Mutations in a minibinder against an OmpR/PhoB-type domain-containing protein

The target was an OmpR/PhoB-type domain-containing protein from Erwiniaceae.

Target sequence: MTKVHITTNIEYDTQSRTFTCRHHDNLTLTHTQSRCFEALLHTELWQPLHKDELITILWGKCNNHFNYEPALIQKIYLLRKSLSSIGLNDIIVTIPRFGYKINEKHAREIRFNKEDTPRKGFISEIFDKISVLLRA

Starting binder sequence: DPDIERAMRFARRKLRRRIEARVRSAERKGNPEMVAYYRSQLTPGGRRRQVRVLRERVEDIVEEERRRRGLPAAAQ

Folding the sequences together gives this model.
Amino acid sequence: MTKVHITTNIEYDTQSRTFTCRHHDNLTLTHTQSRCFEALLHTELWQPLHKDELITILWGKCNNHFNYEPALIQKIYLLRKSLSSIGLNDIIVTIPRFGYKINEKHAREIRFNKEDTPRKGFISEIFDKISVLLRA
Amino acid sequence: DPDIERAMRFARRKLRRRIEARVRSAERKGNPEMVAYYRSQLTPGGRRRQVRVLRERVEDIVEEERRRRGLPAAAQ
Repeated sequence: MTKVHITTNIEYDTQSRTFTCRHHDNLTLTHTQSRCFEALLHTELWQPLHKDELITILWGKCNNHFNYEPALIQKIYLLRKSLSSIGLNDIIVTIPRFGYKINEKHAREIRFNKEDTPRKGFISEIFDKISVLLRA
Repeated sequence: DPDIERAMRFARRKLRRRIEARVRSAERKGNPEMVAYYRSQLTPGGRRRQVRVLRERVEDIVEEERRRRGLPAAAQ
């Protein structure tokens, strides 16, 4: 899956790490920013992602004795700053003492494109799309 | 609308199983904050919120698939 509908005016391409915007200049995320944003974007029903899980995604588990939490806070701050340039300044929500999530206001509009599969029945295709939504 | 209700039965079952799996994973990792958070989603209040959000997305999925196939809108 390479394209994600964020809002009517904004689409995100995971391959290029680029938001294509109708009313703003396009925004390209750094590799670290894209990994962070995509981890939050792909949680089921936009559930929060715990800070330890996000640290593992960004920096791995090989340095368990180093405190990555200040680095994570800085990465989230910079990601929010980048997203504000295209009007998405509130898309990432801090869940105190737990982690971060996609704001439910935006999550309702977010749609993942699935490659078309040939000629499945109506109910089978619905179930497949639900399974993609729930990452199962 | 029977299509939506059939889709919701499928979706609710999968969602519950996914949340239960997250609880088990958090227990194995020894992370009580995660355990408490995911268990709260299995309470009646937590389930109602999750089901409300889920229904909106399922309705969109069903309606979009009807449009793609040229099928009539829901007979509600």

Every structure and every effect on binding described here came from computation, and none was measured in an experiment.

1. The first trial combined F10T, R22A and E65F. In the starting design, the initial incumbent, F10 lay against target F127 and I130, and R22 paired with target E44. Binder E65 touched target F122, E125 and I126 and formed a salt bridge with K129. As modeled, the mutations appeared to impair binding, and they were dropped. No reliable pose emerged, so lost aromatic packing and lost charge pairs are only plausible causes.

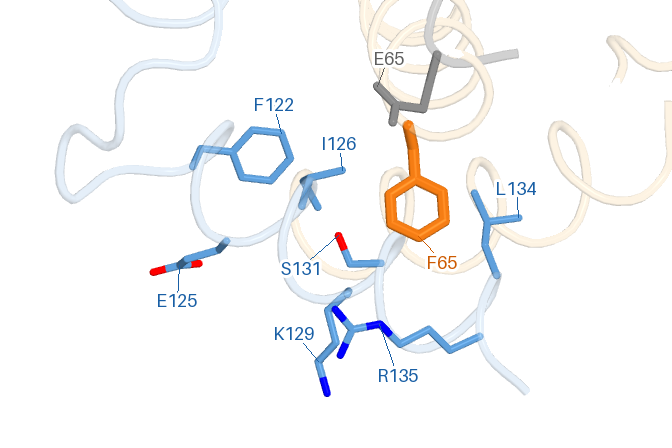
E65F, with the old side chain gray, the new one orange, and target residues including F122, E125, I126 and K129 blue. Each close-up shows one of several predicted models, with close polar atoms joined by dashes; only those that persist from model to model count as bonds in the text.

2. L71M changed a binder loop residue that rested on target F122. The predicted affinity roughly equaled that of the incumbent, which stayed in place. Methionine also rested on F122, suggesting that either aliphatic chain suits this ring. New hydrogen bonds from binder Q50 to target Q47 and from binder R57 to the backbone of target R108 brought no evident benefit.

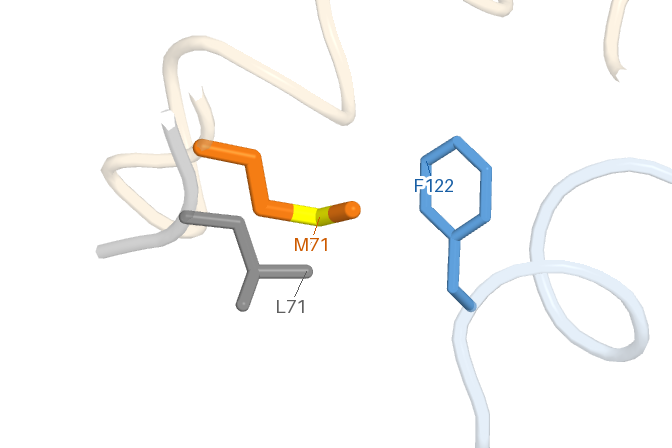
L71M beside target F122.

3. R69W replaced an arginine in binder helix 3 that hydrogen-bonded to the target backbone at K120 and G121 and leaned on F122. When assessed computationally, the binder performed like the incumbent and did not replace it. Tryptophan lay against target R119, G121 and F122, so broader packing may have offset the lost hydrogen bonds.

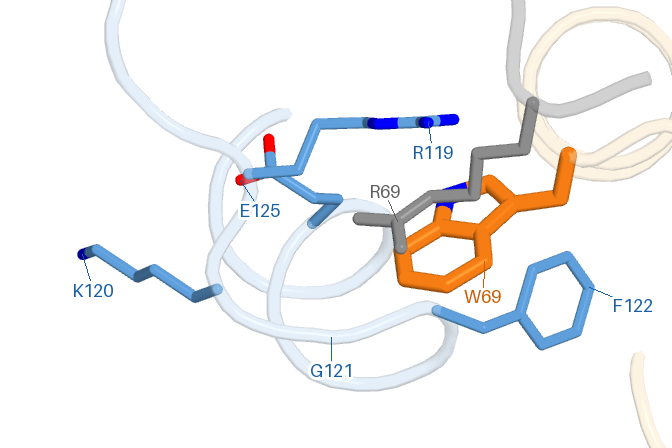
R69W with target R119, K120, G121, F122 and E125.

4. R22Y, E65W and L71D were made together. Binder R22 and E65 had formed salt bridges with target E44 and K129, respectively, and binder E65 and L71 both touched target F122. Within the binder, these changes did not appreciably alter predicted affinity, and none was kept. The pose was too uncertain to show whether the new rings compensated for the missing salt bridges.

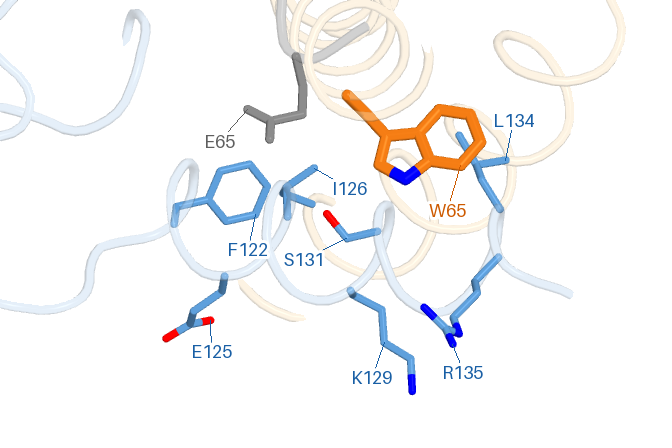
E65W with target residues including F122, E125, I126 and K129.

5. D3Q removed the charge from a residue in binder helix 1 that sat against target F122. The mutation appeared to have essentially no effect on modeled binding, and the incumbent stood. The glutamine's contacts could not be assigned with confidence.

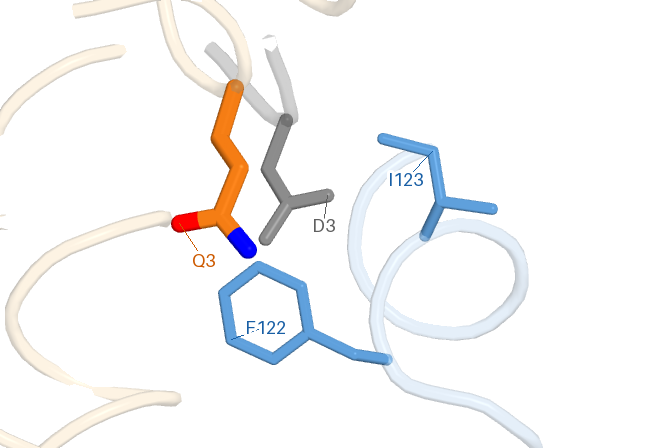
D3Q near target F122 and I123.

6. R6L, A11I and R18S all fell in helix 1. Binder R6 had touched target I123, and binder A11 target I130. Binder R18 had paired with target E44 and hydrogen-bonded to the backbone of L134. Versus the incumbent, the variant was predicted to bind worse and was discarded. Serine is too short and lacks the charge to take over the arginine's role, but with simultaneous mutations and no dependable pose, that explanation remains conjecture.

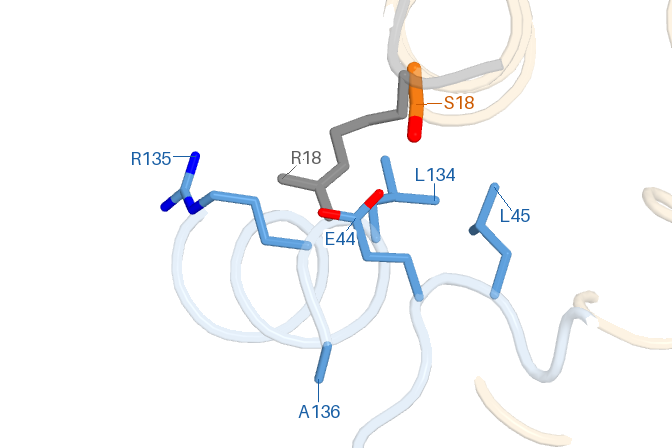
R18S with target E44, L45, L134, R135 and A136.

7. R66K exchanged one basic side chain for another where helix 3 met target F122. The modeled substitution appeared to leave binding unaffected and was not adopted. Lysine retains an aliphatic stem that could lie on a ring, although no trustworthy structure showed it doing so.

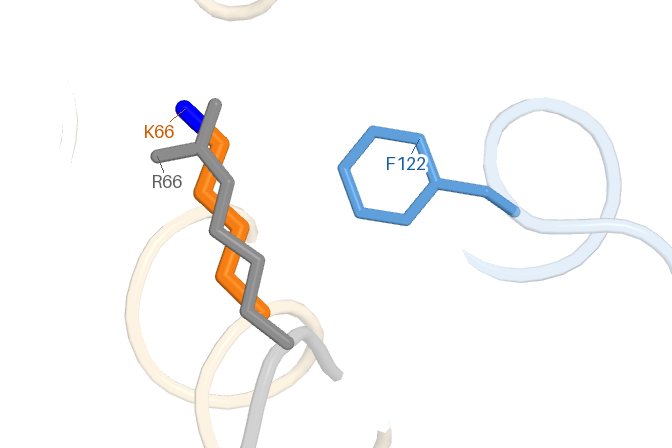
R66K beside target F122.

8. R66L put a branched, uncharged side chain at the same contact with target F122. The affinity it conferred was computed to be about equal to the incumbent's, so R66 stayed. The pose was again unresolved, but the lysine and leucine results together suggest that this position needed neither arginine nor a positive charge.

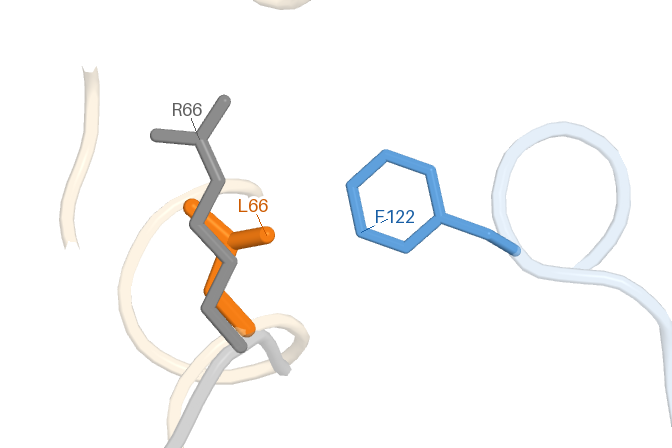
R66L beside target F122.

9. This trial joined A7D, R18D and R69I. Binder A7 had only grazed target I126, F127 and I130, binder R18 had engaged target E44 and L134, and binder R69 had held the target from K120 to F122. On assessment, the variant was predicted to perform like the incumbent, which was retained. The binder shifted, however, bringing its D7 onto target I130, its D18 onto target F122 and its I69 onto target R135. The tie therefore says little about how these residues would fare in the original pose.

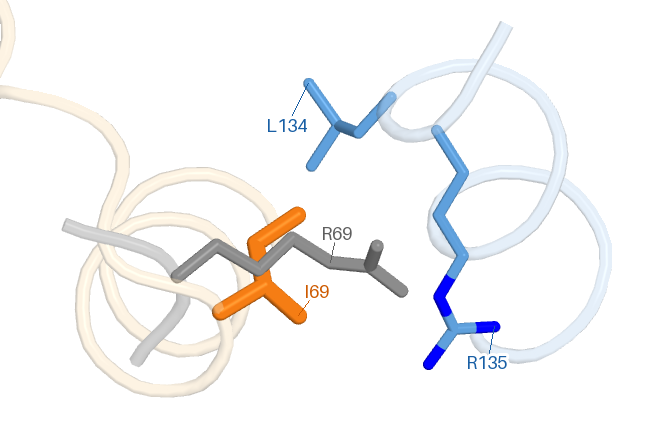
R69I near target L134 and R135, with the old binder laid onto the new pose.

10. D3V, Y37F and V53P altered helices 1, 2 and 3, respectively. Binder D3 had contacted target F122, binder Y37 had lain against target P48 and F98, and binder V53 had brushed target L45 and E104. Together the changes left the binder's expected affinity about where it was, and they were set aside. Proline usually strains a helix and could have masked a gain elsewhere, but no credible pose was available to support this.

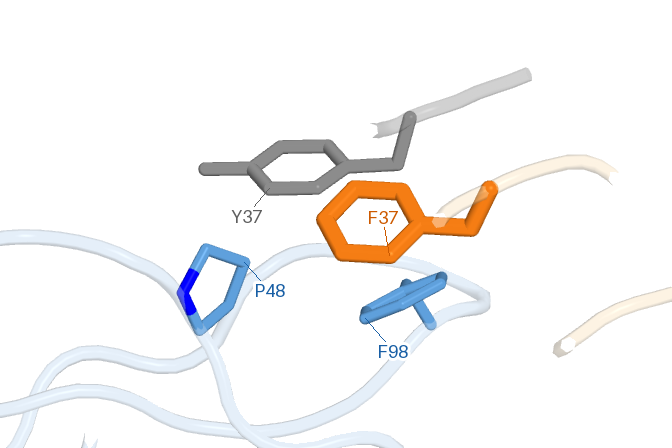
Y37F with target P48 and F98.

11. R6K shortened the basic side chain that touched target I123. It appeared to have no real effect on predicted binding, and the starting design remained the incumbent. The similar charge and flexibility of the two residues may account for this, though the lysine's placement was uncertain.

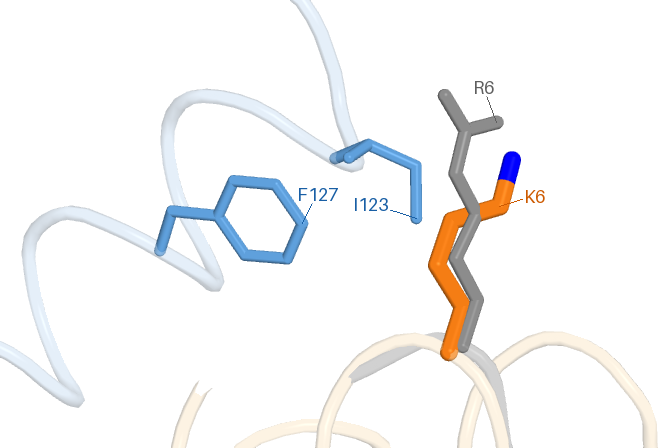
R6K near target I123 and F127.

12. Y38R replaced a helix 2 tyrosine that made only glancing contact with target Q47, P48 and E53. Versus the incumbent, the mutant was predicted to bind better, and it became the new incumbent. Arginine hydrogen-bonded to the backbone of target P48 and formed a salt bridge with E53. Elsewhere, binder Q50 gained a hydrogen bond to target Q47, and binder E64 a salt bridge with target R111. A long cationic donor probably suited the neighboring carbonyl and carboxylate, which tyrosine had scarcely used.

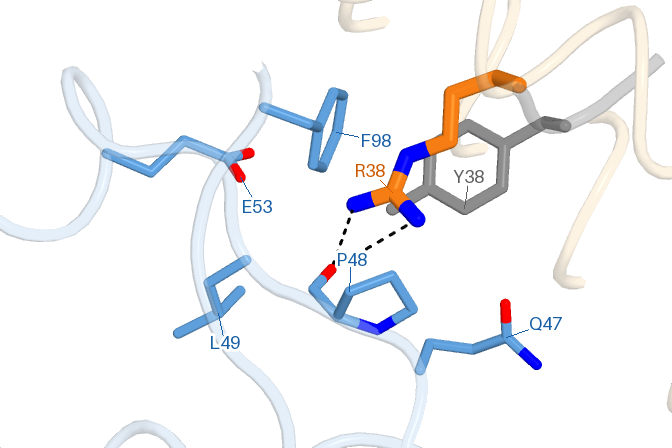
Y38R with target Q47, P48, L49, E53 and F98.

13. R38M exchanged that arginine, with its bonds to target P48 and E53, for a flexible neutral chain. In the model, this appeared to impair binding severely, and R38 was kept. No reliable pose was obtained. Since both methionine and tyrosine fell short of arginine, the site probably rewarded charge and hydrogen bonding more than bulk.

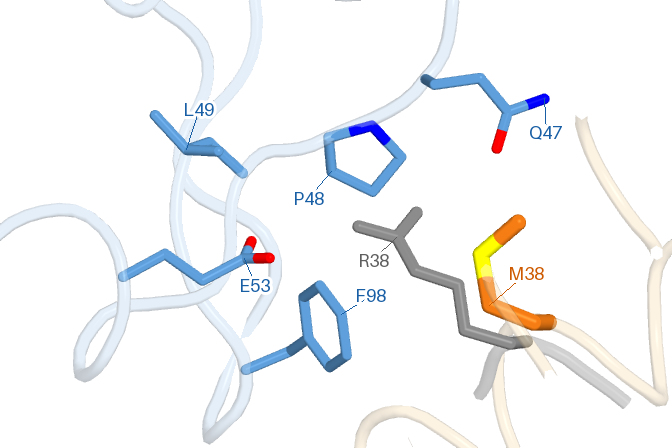
R38M with target Q47, P48, L49, E53 and F98.

14. R6M removed the charge from the binder residue lying against target I123. The resulting predicted affinity trailed that of the incumbent, and the mutation was rejected. Methionine reached both I123 and F127 of the target, but the pose moved, and binder R18 and R22 lost their salt bridges with target E44. The local gain in packing may have been outweighed by these losses farther along helix 1.

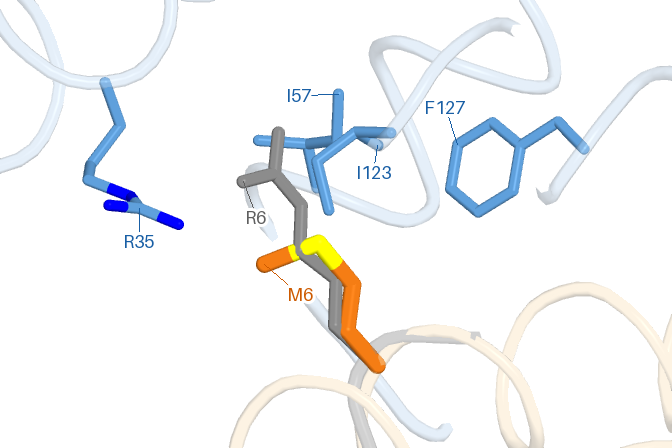
R6M with target R35, I57, I123 and F127, the old binder being laid onto the new pose.

15. Y37F, R69M and A74G came together. In the incumbent, Y37 touched target P48, I95 and F98, while R69 bonded to the target backbone at K120 and G121 and leaned on F122. Binder loop residue A74 had no persistent partner. Assessed by computation, the variant outperformed the incumbent and succeeded it, carrying R38 along. Binder F37 lay against target P48 and F98, binder M69 lay against target G121 and F122, and binder G74 still made no steady contact. Nonpolar side chains may have suited these patches because they cost less to strip of water. The contacts alone did not explain the gain, however, and no mutation was tested in isolation.

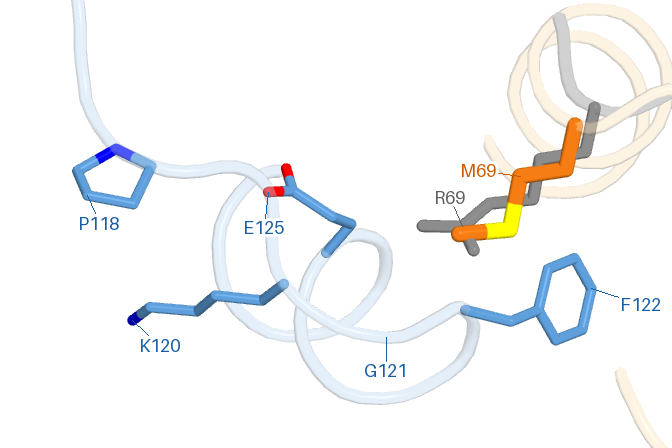
R69M with target P118, K120, G121, F122 and E125.

16. E33Q neutralized a helix 2 glutamate that, in the incumbent, lightly touched target H50, R97 and F98. Within the binder, this change decreased predicted affinity and was not kept. Glutamine nevertheless hydrogen-bonded to target H50 and the backbone of R97 and packed against F98, while binder K29 lost its salt bridge with target E53. That loss, or the removal of negative charge near basic target residues, may have counted for more than the added contacts.

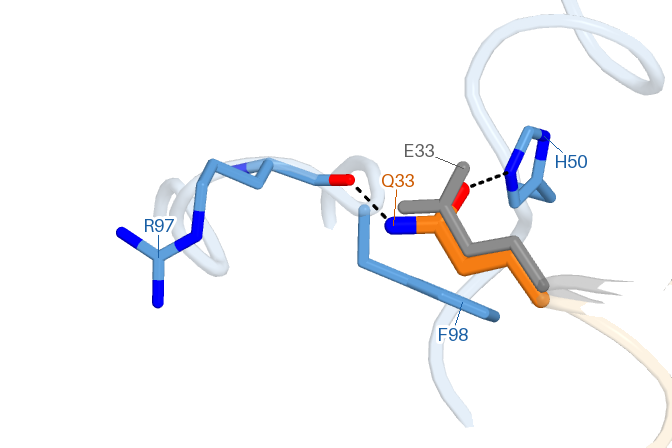
E33Q with target H50, R97 and F98.

17. E64T replaced the helix 3 glutamate that paired with target R111. The mutation appeared to impair modeled binding greatly, and E64 stayed. Threonine only skimmed target K129. Binder D60 switched its salt bridge from target R108 to R111, and binder K29 parted from target E53. It seems likely that D60 alone could not serve both arginines, and the β-branched threonine may also have suited the helix poorly.

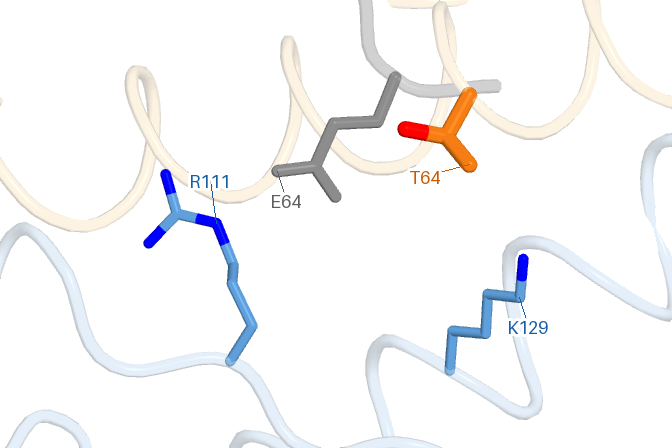
E64T near target R111 and K129.

18. M34A truncated a helix 2 side chain that lay across target H50 and E53. Versus the incumbent, the mutant was predicted to bind far worse, so M34 was retained. Alanine still touched H50 but no longer reached E53, and binder N31 moved its hydrogen bond from target D52 to H50. Methionine's length probably filled space against this polar surface that a methyl group left open.

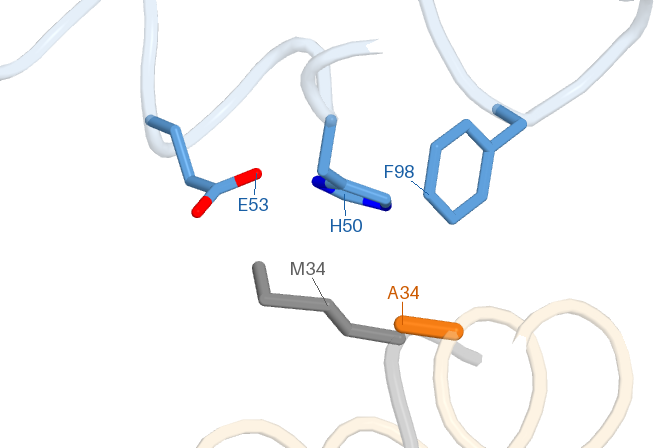
M34A with target H50, E53 and F98.

19. D3V, A7V and M69F were combined. Binder D3 had touched target F122, binder A7 had hardly reached target I126, F127 and I130, and binder M69 had rested on target G121 and F122. The modeled combination appeared to enhance binding, and it became the incumbent. Binder V3 kept the contact with target F122, binder V7 packed against target I126, F127 and I130, and binder F69 spread over target P118, G121, F122 and E125. Fuller coverage of this largely hydrophobic surface is the likely reason, even though binder R6 and A11 lost contact with target I123 and I130, respectively. The individual contributions could not be separated.

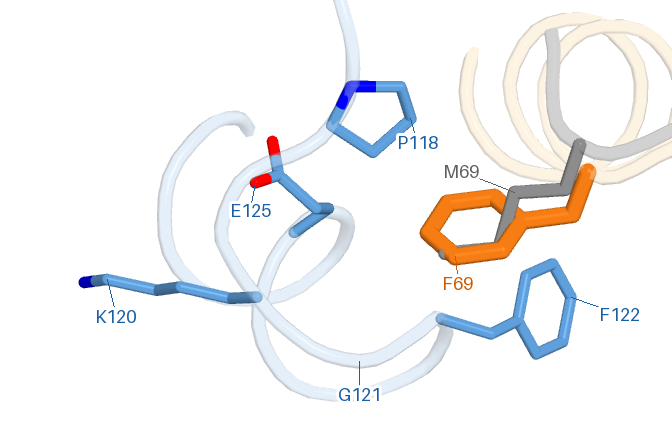
M69F with target P118, K120, G121, F122 and E125.

The best design overall was that of trial 19. It differed from the start by D3V, A7V, Y37F, Y38R, R69F and A74G, and was predicted to bind far better, with a confidently modeled interface.

Final binder sequence: DPVIERVMRFARRKLRRRIEARVRSAERKGNPEMVAFRRSQLTPGGRRRQVRVLRERVEDIVEEERRRFGLPAGAQ

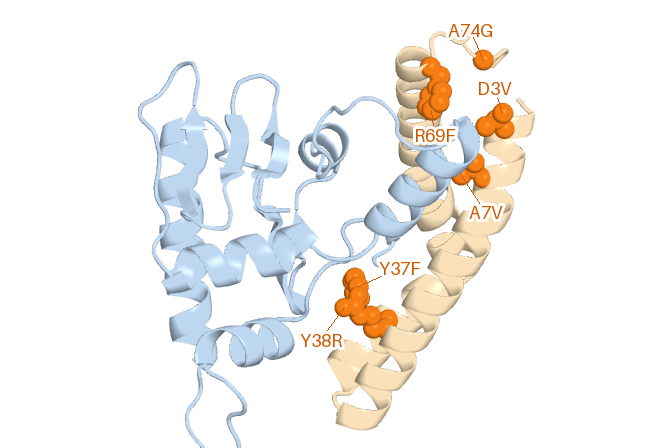
The whole final complex, with the target pale blue, the binder pale orange and the side chains that differ from the start as orange spheres.

The predictions favor a binder that covers the target's hydrophobic helical face, formed by F122, I126, F127, I130 and L134, with nonpolar side chains. In the best design these included V3, V7, F10 and L15 on helix 1 and I61, V62 and F69 on helix 3, although the gains there came only from grouped mutations. Around target F122 there was some freedom: binder position 66 accepted lysine or leucine, and position 71 methionine, with little predicted change.

At the target patch formed by P48, H50, E53 and F98, the predictions favor mixed chemistry on binder helix 2. The clearest preference was for arginine at 38, which could engage both a backbone carbonyl and an acid. Beside it, they favor methionine over alanine at 34 and glutamate over glutamine at 33, with an aromatic ring at 37 lying on target P48 and F98. They also favor complementary charges, particularly binder E64 opposite target R111, accompanied by binder D60 opposite target R108 and, on less direct evidence, binder R18 and R22 opposite target E44.

The changes to avoid, by these predictions, are removing the charge at binder position 38 or 64 and truncating position 34, each of which carried a large penalty. Added local contacts also deserve caution when they come with broken salt bridges elsewhere, as they did for R6M and E33Q, both of which touched more of the target and were predicted to bind less well.